A binder for this site on a bacterial GGDEF domain-containing protein faces a problem of mixed chemistry. Aliphatic and aromatic side chains lie close to acids, bases and histidines, so the nonpolar surface must be covered without leaving polar groups stripped of water and short of partners. Every structure here was computed, and every statement about binding was inferred from those models without measurement.

Target sequence: MEEAMKMDLYRYQRYGVPFSISVFYSDSSEVVDVIDRFTRTTDTVVKLDTHVFCVIYGNTGYEEAFKASENILYDMKNEHPHAKVSAGMTSVTTSDIPKDMLQRALHNLGHAIKNDESSVEDDGVIDYLVQNMFNYVN

Starting binder sequence: MSEEEKEFRLLVLEVLAKKKGYGKKQRERIVKLFDEKLDILNSGELEKEKEKKIIEKKDEAFKKIKSKYPDVFEEAKEKLKQ

Modelled complex:
């Protein structure tokens, strides 16, 4: 998992190229098995467990990553209408490491799981409050 | 906004960021950047319609935090009492 983020973190640190991750959970293992059908060819998908997978959105800031995560969730719900799909999202920030990003995404996923409906939870309130600085890298 | 309300919102943001797993340097930057944005809002230099939208979204953001993370608000209230 952390190895999959190393190139994106390198590009962020060296060139200021943003990236984001979402960790998805579903009570249906069948949904997890077909995730590749709902992601872009440039996305990196890492299966973490029978019910859990992570999508890494290279060169993708907060707003695009949130929309991509909602699109995946919506498409999965359309394909599997009785499955609940939950996601926790975060975007890279200064002094980040893969473990910390995963921890934030998992924290957000925990909140998404508690919702009755399928949902994406994110750092959005923090990102909005400081948005311009999260897009600002040197 | 009053200085006390500003201080409270900065504490809420710092506590939330800590709970979400942001490191100390990241939290300091988050708080500093939000503080600077509040200074810009208080300057009166923004277009009135843009200023109104930003205030509405910030108020909505803090309502979201209170709803989803009531323990964060309680911790921030305790820190404010020092």
């Amino acid at each position: 998992m952390e190895e999959a983020m190393k190139m994106d973190l390198y590009r962020y640190q060296r060139y200021g190229v943003p990236f984001s991750i979402s960790v998805f959970y579903s009570d249906s293992s069948e949904v997890v098995d077909v995730i590749d059908r709902f992601t872009r060819t440039t996305d990196t998908v890492v299966k973490l467990d029978t019910h859990v997978f992570c999508v890494i959105y290279g060169n993708t800031g907060y707003e695009e990553a949130f929309k991509a995560s909602e699109n995946i969730l919506y498409d999965m719900k359309n394909e599997h209408p009785h499955a609940k799909v939950s996601a926790g999202m975060t975007s890279v920030t200064t002094s980040d490491i893969p473990k910390d990003m995963l921890q934030r995404a998992l924290h957000n996923l925990g909140h998404a799981i508690k919702n009755d409906e399928s949902s994406v939870e994110d750092d959005g309130v923090i990102d909005y409050l400081v948005q311009n600085m999260f897009n600002y890298v040197n | 906004m009053s200085e006390e309300e500003k201080e409270f919102r900065l504490l809420v943001l710092e506590v939330l960021a800590k709970k979400k797993g942001y490191g100390k340097k990241q939290r300091e930057r988050i708080v500093k950047l939000f503080d600077e944005k509040l200074d810009i809002l208080n300057s009166g230099e923004l277009e009135k319609e843009k200023e109104k939208k930003i205030i509405e979204k910030k108020d909505e953001a803090f309502k979201k935090i209170k709803s989803k993370y009531p323990d964060v608000f309680e911790e921030a209230k305790e820190k404010l009492k020092q």

The binder had 82 residues, and all residues named with higher numbers belong to the target. In the starting design, which served as the first running best, three helices met the target. Leu16, Ile30, Leu33, Phe34, Phe62 and Ile65 lay against the target helix bearing Val125, Ile126, Leu129 and Val130, while Lys20, Tyr22, Gln26 and Lys68 made polar contacts.

The variant p.Leu13Gln + p.Lys57Ser was predicted to bind worse. Leu13, in the first helix, had grazed the target's Ile126 and Leu129, and Lys57, in the third, had rested on Tyr128. Both edits reduced nonpolar surface, a possible cause, but the variant could not be placed reliably on the target, leaving its contacts unknown.

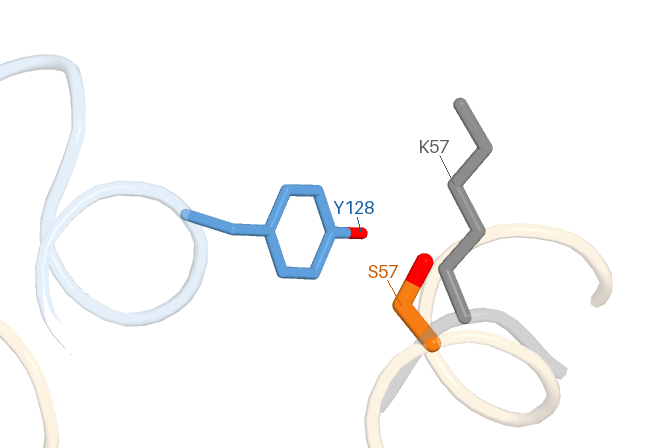
The p.Lys57Ser edit near Tyr128, overlaid on the earlier pose, with the old side chain gray, the new one orange and target residues blue. These views use one predicted model apiece and draw its polar contacts as dashes; the description keeps to bonds found in a majority of the models.

Predicted affinity was lower with p.Leu13Val + p.Leu33Phe. Valine shortened the side chain beside the target's Ile126 and Leu129, while phenylalanine put a rigid ring where the second helix had met Val130. Both were hydrophobic, so shape may have mattered, although no dependable pose emerged to show it.

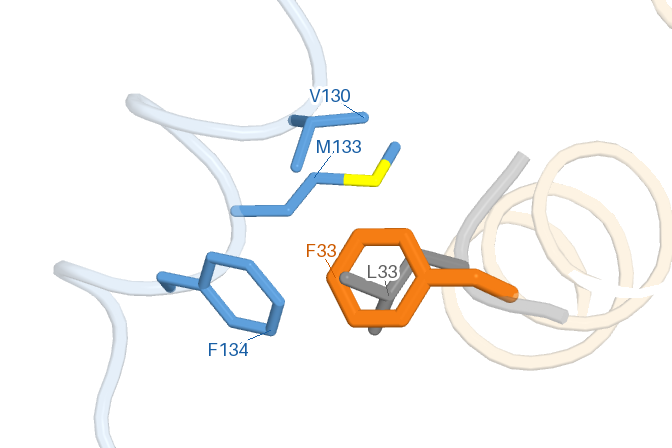
The p.Leu33Phe edit with target residues Val130, Met133 and Phe134.

Together, p.Lys20Arg + p.Phe62Trp were predicted to weaken binding. Lys20, in the first helix, had hydrogen-bonded to the target's Asn108 and the backbone of Asp122, formed a salt bridge with Asp123, and lain along His107 and Ile126. Arginine kept the charge but changed its geometry, and tryptophan enlarged the ring that had touched Leu129. With the binding mode uncertain, either could have been responsible.

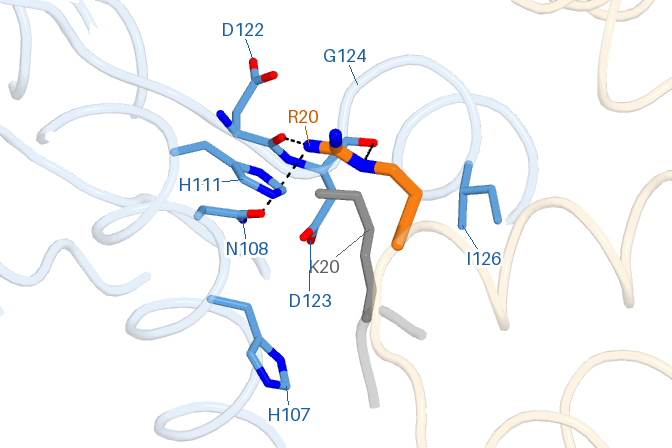
The p.Lys20Arg edit among target residues including Asn108, Asp122 and Asp123.

With p.Gln26Glu + p.Lys58Trp, the binder was predicted to bind worse. Gln26, in the second helix, had contacted the target's Thr93 and hydrogen-bonded to the Thr94 backbone, and glutamate lacks its amide donor. Tryptophan added bulk where Lys58 had only brushed Tyr128 and Leu129. The model did not settle on a placement.

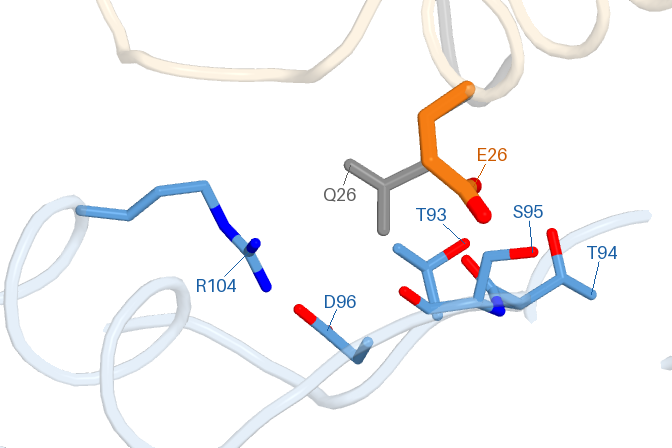
The p.Gln26Glu edit overlaid on the earlier pose, near target residues Thr93, Thr94 and Asp96.

The combination p.Lys37His + p.Ile54Met + p.Tyr69Phe was predicted to destabilize the complex. Lys37 had reached from the second helix to the target's Val130, Ile54 had skimmed Tyr128, and the loop residue Tyr69 had leaned on His111. The edits altered reach, branching and a hydroxyl group respectively, and no trustworthy structure separated their effects.

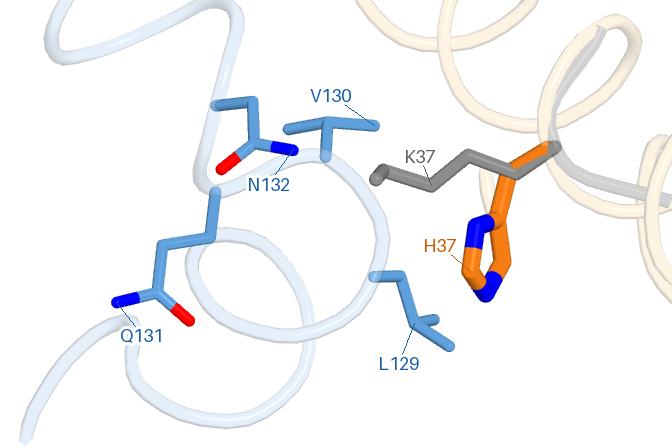
The p.Lys37His edit overlaid on the earlier pose, beside target residues Leu129 to Asn132.

For p.Gln26Arg + p.Ala61Lys, predicted affinity was lower. Arginine lengthened the side chain facing the target's Thr93 and Thr94, and lysine replaced a small methyl group against Leu129. The pose was again unreliable. Both charges had now been tried at position 26, which suggested a preference for the neutral amide, though neither was tested alone.

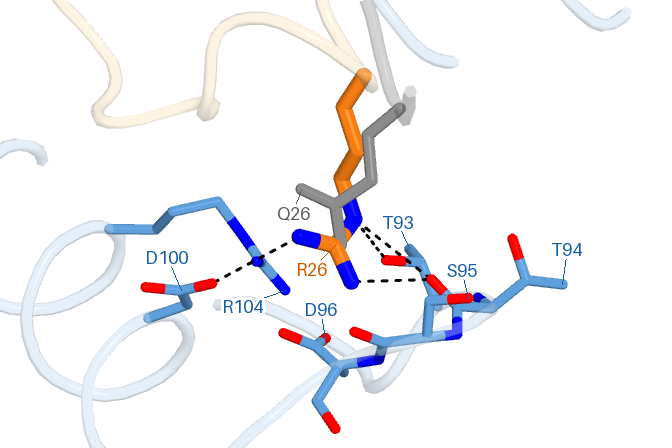
The p.Gln26Arg edit with target residues Thr93, Thr94, Asp96 and Arg104.

The edits p.Arg29Gln + p.Lys37Met + p.Ala61Glu were predicted to weaken binding. They removed positive charges from side chains that had touched the target's Thr94 and Val130, and introduced a carboxylate beside Leu129. Charge of either sign at position 61 may suit that nonpolar neighbor poorly, but the complex was too uncertain to confirm this.

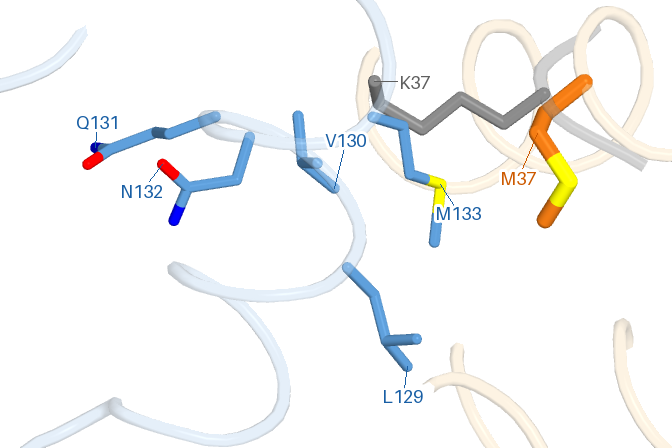
The p.Lys37Met edit near target residues Val130, Gln131 and Met133.

The variant p.Arg9Gln + p.Tyr22Phe + p.Leu46Ile was predicted to bind far better and became the running best. In the loop after the first helix, Phe22 gave up tyrosine's hydrogen bond to the target's Asp123 but still lay against Thr93, Arg104, Asp123 and Ile126. In the next loop, Ile46 reached Phe134, where leucine had made no lasting contact, and Lys37 gained a contact with Gln131. Position 9 stayed off the interface. Broader nonpolar coverage plausibly explained the gain, although no single edit could be credited.

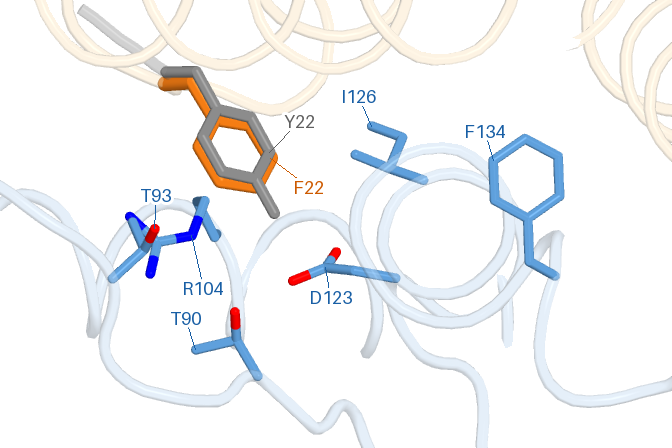
The p.Tyr22Phe edit with target residues including Thr93, Arg104, Asp123 and Ile126.

Adding p.Lys19Asp + p.Asp35Ser was predicted to strengthen binding, and both edits were carried forward. Lys19, in the first helix, had only grazed the target's His107, whereas Asp19 hydrogen-bonded to it through both side chain and backbone. A short carboxylate is a natural partner for an imidazole donor. Position 35 made no steady contact before or after, so Asp19 was the likelier contributor, though it was not isolated.

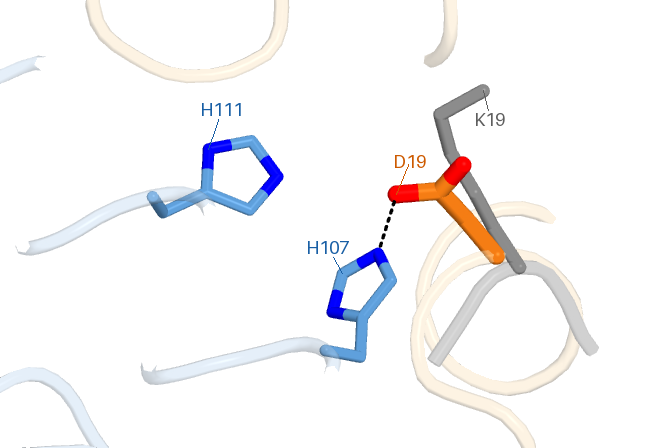
The p.Lys19Asp edit with target residues His107 and His111.

Predicted affinity was far lower with p.Leu41Phe + p.Ile54Gln + p.Lys58Arg. In the running best, Ile54 sat against the target's Met133, Phe134 and Val137, while the polar Gln54 merely brushed Met133 and Tyr136. Phe41 met Phe134 more fully than leucine had, Arg58 kept the contact with Met133, and Ala61 gained one with Tyr128. However, the Asp19 hydrogen bond to His107, the Lys20 salt bridge and the Gln26 contact with Thr93 disappeared, suggesting a disturbance across the interface.

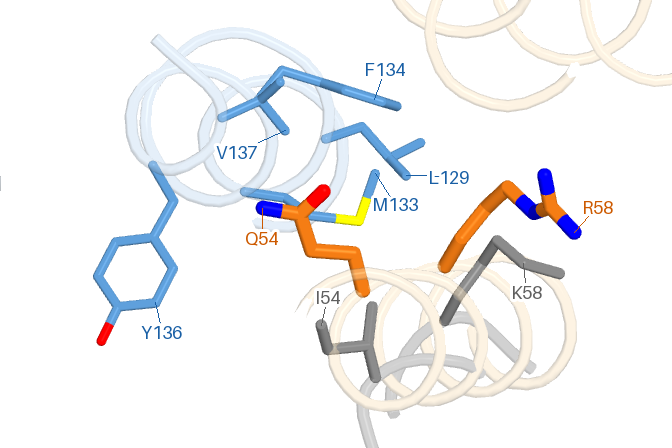
The p.Ile54Gln and p.Lys58Arg edits with target residues including Met133, Phe134 and Val137.

The pair p.Ile30Ala + p.Lys53Arg was predicted to destabilize the complex. Ile30, in the second helix, had covered the target's Ile126 and Val130, but alanine scarcely reached Val130. Arg53 lay on Val137 as lysine had. Leu41 and Ala61 gained contacts with Phe134 and Tyr128, while the Lys20 salt bridge was lost. The missing bulk at position 30 seemed the more probable cause.

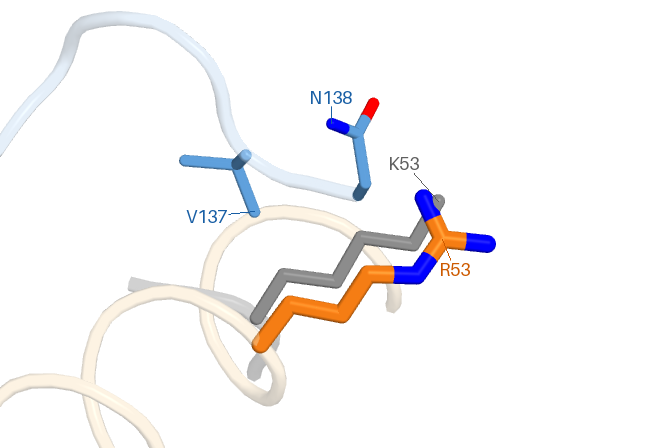
The p.Lys53Arg edit with target residues Val137 and Asn138.

A binder carrying p.Lys20Gln + p.Tyr69Gln was predicted to bind worse. Gln20 kept the hydrogen bond to the target's Asn108 but lost lysine's links to Asp122, Asp123, His107 and Ile126, as might be expected of a shorter, neutral side chain. Gln69 did not hold on to His111. The Lys68 salt bridge with Glu121 also went, along with the Lys37 hydrogen bond to the Val130 backbone and the Gln26 contact with Thr93.

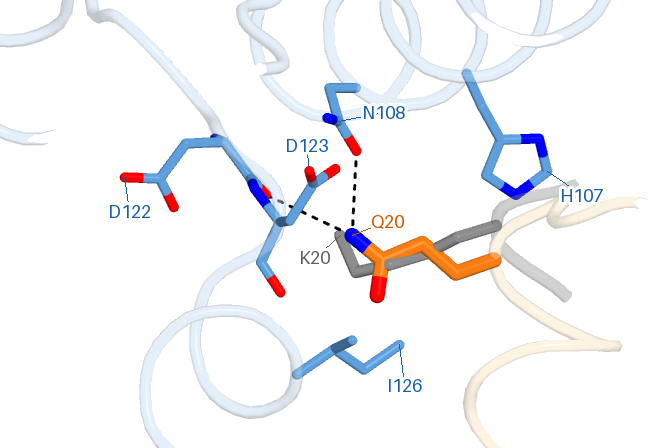
The p.Lys20Gln edit with target residues including Asn108, Asp122 and Asp123.

The edits p.Gly21Ser + p.Lys50Asn were predicted to weaken binding greatly. Ser21 lightly touched the target's Gln103, Arg104 and His107, where glycine had approached only Arg104, and Asn50 met Val137 more fully than lysine had. Yet Lys20 lost both its salt bridge and its contact with Ile126. Glycine allows backbone angles that serine disfavors, so the loop may have needed it to position the neighboring lysine.

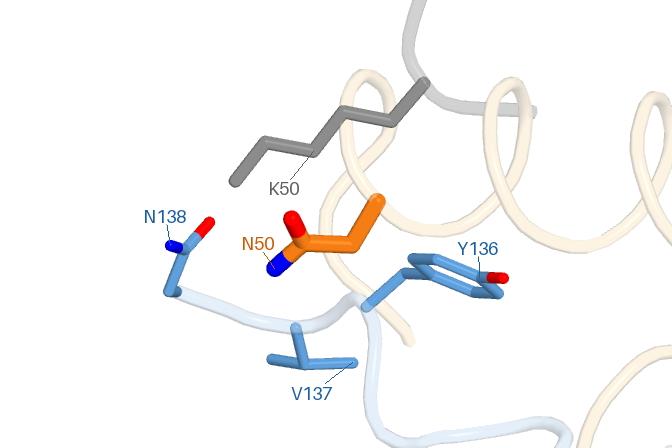
The p.Lys50Asn edit with target residues Tyr136, Val137 and Asn138.

With p.Gly23Ser + p.Glu45Lys, predicted affinity was higher, and this variant became the running best. Both positions lay in loops and had no steady contact with the target before or after, so contacts did not explain the result. A change in loop conformation or overall charge was possible.

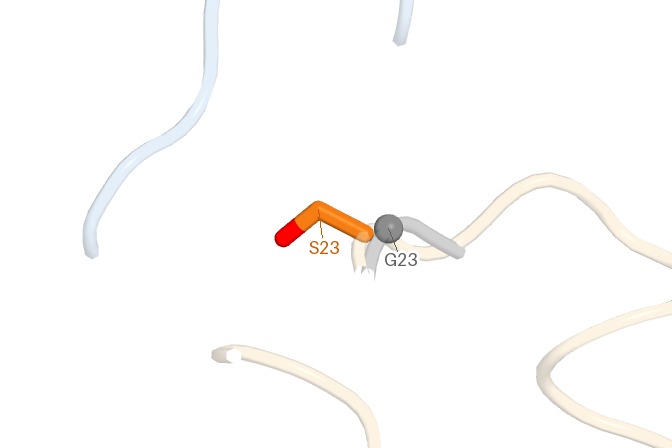
The p.Gly23Ser edit, with no target residue close enough to be drawn.

The variant p.Leu41Ile + p.Tyr69Gly was predicted to bind far worse. Leu41 had been resting on the target's Phe134, and isoleucine moved the branch point closer to the helical backbone. Glycine removed the ring that had met His111. No reliable pose resulted, but every replacement of Tyr69 had accompanied a predicted loss, always alongside other edits.

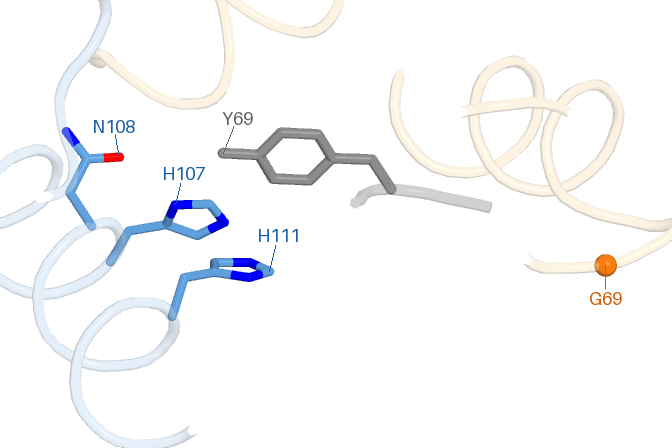
The p.Tyr69Gly edit overlaid on the earlier pose, near target residues His107, Asn108 and His111.

Combining p.Ala17Ser + p.Lys25Tyr + p.Ile40Tyr was predicted to destabilize the complex. Ser17 skimmed the target's Ile126 as alanine had, Tyr25 made fuller contact with Ser95 than lysine, and Tyr40 retained isoleucine's contact with Phe134. These contacts gave no clear reason for the decline, though placing hydroxyls beside nonpolar side chains may have carried a cost.

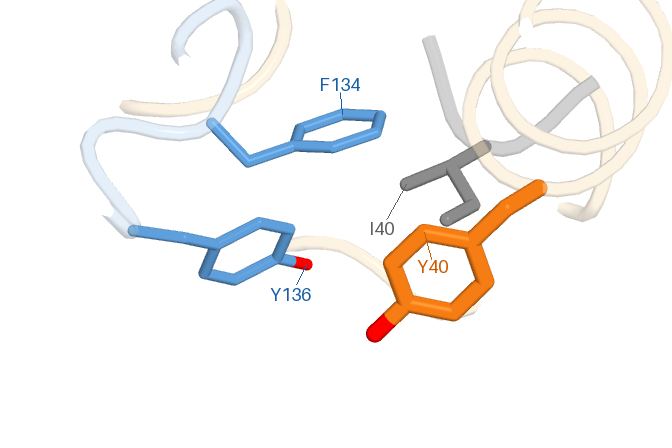
The p.Ile40Tyr edit with target residues Phe134 and Tyr136.

For p.Asp19Lys + p.Lys20Met + p.Lys58Leu, predicted affinity was far lower. Restoring lysine at position 19 removed the hydrogen bonding to the target's His107. Met20 lay against Asp123 and Ile126 but, lacking an ammonium group, made neither the salt bridge nor the hydrogen bonds to Asn108 and Asp122. Leu58 stayed on Met133, while Ile46 lost Phe134. The dismantled polar network was the most plausible explanation.

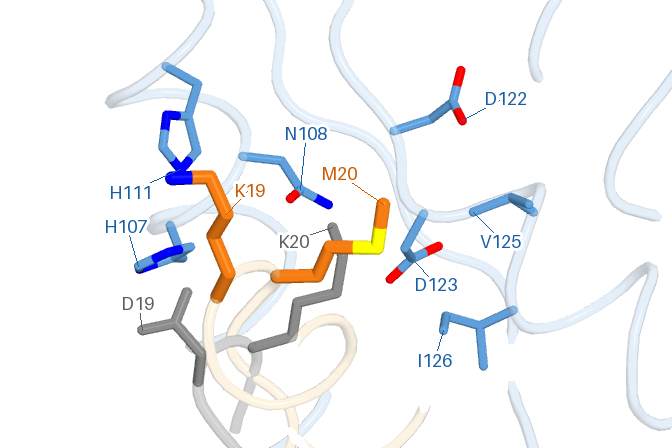
The p.Lys20Met and p.Asp19Lys edits with target residues including His107, Asn108, Asp122 and Asp123.

The set p.Asp19Thr + p.Lys20Trp + p.Leu33Val was predicted to weaken binding sharply. It removed the carboxylate paired with the target's His107, put a bulky indole in place of the charge paired with Asp123, and shortened the side chain on Val130. The variant could not be positioned with confidence, so any reason remained an inference from the earlier contacts.

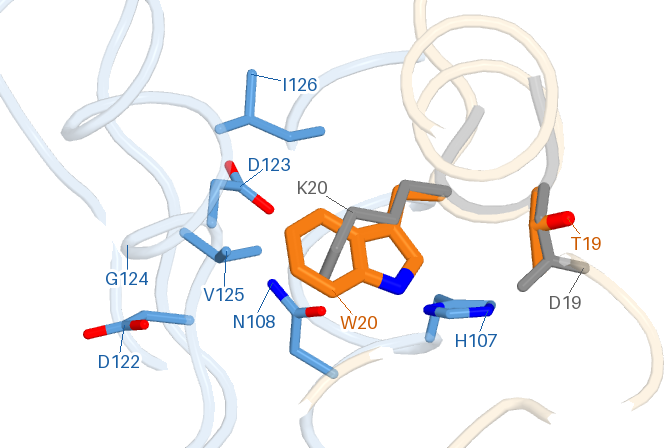
The p.Lys20Trp and p.Asp19Thr edits overlaid on the earlier pose, near target residues His107, Asn108 and Asp123.

With p.Leu13Thr + p.Lys50Arg, the binder was predicted to bind far worse. Leu13 had touched the target's Ile126 and Leu129 only lightly, Lys50 had no steady contact, and the new pose was uncertain. Glutamine, valine and threonine at position 13 had all appeared in variants with lower predicted affinity, hinting that leucine supported the binder's own fold, though each came with another edit.

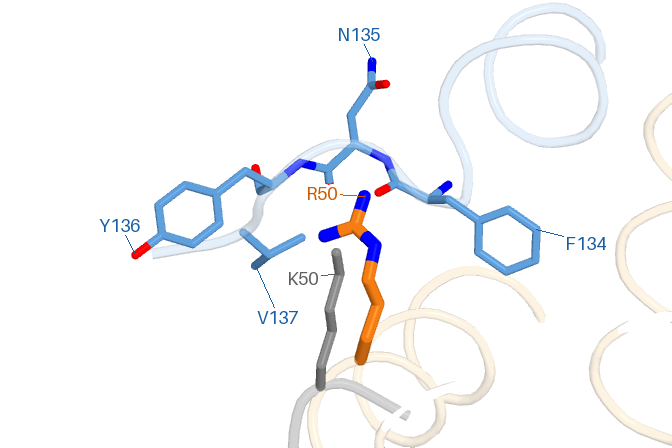
The p.Lys50Arg edit overlaid on the earlier pose, near target residues Phe134 to Val137.

The best design overall carried p.Arg9Gln + p.Lys19Asp + p.Tyr22Phe + p.Gly23Ser + p.Asp35Ser + p.Glu45Lys + p.Leu46Ile. It was predicted to bind far better than the starting design, and its interface was modelled with confidence.

Final binder sequence: MSEEEKEFQLLVLEVLAKDKGFSKKQRERIVKLFSEKLDILNSGKIEKEKEKKIIEKKDEAFKKIKSKYPDVFEEAKEKLKQ

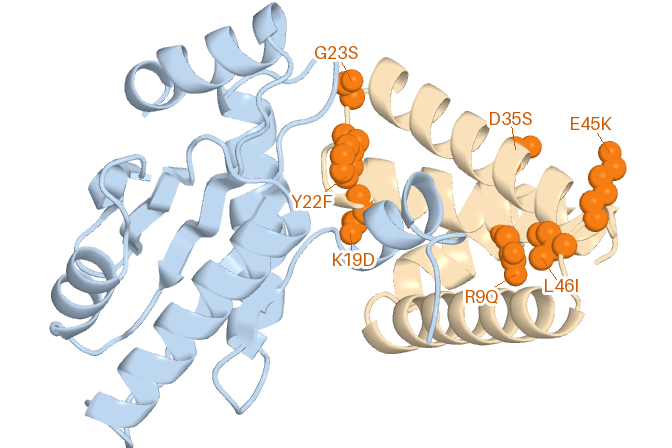
The whole final complex, with the target pale blue, the binder pale orange and side chains that differ from the start shown as orange spheres.

The predictions favored a broad nonpolar face with a precisely placed polar edge. On the binder, Leu16, Phe22, Ile30, Leu33, Phe34, Phe62 and Ile65 covered the target's Val125, Ile126, Leu129 and Val130, while Ile40, Leu41, Ile46 and Ile54 extended that cover to Met133 and Phe134. At the edge, the models favored aspartate at 19 for His107, lysine at 20 for Asn108, Asp122 and Asp123, and a neutral amide at 26 for Thr94 and Asp96. They also favored keeping Lys37 along Val130 to Phe134, Lys68 opposite Glu121 and Tyr69 against His111, with Leu13 and Gly21 as possible structural supports.

Because edits always came in groups, these preferences remain inferences. The predictions argued against replacing Lys20, even with arginine, and against shrinking Ile30, making position 54 polar or putting a charge at 61. They also gave little weight to an added contact when the Lys20 salt bridge was lost in the same variant.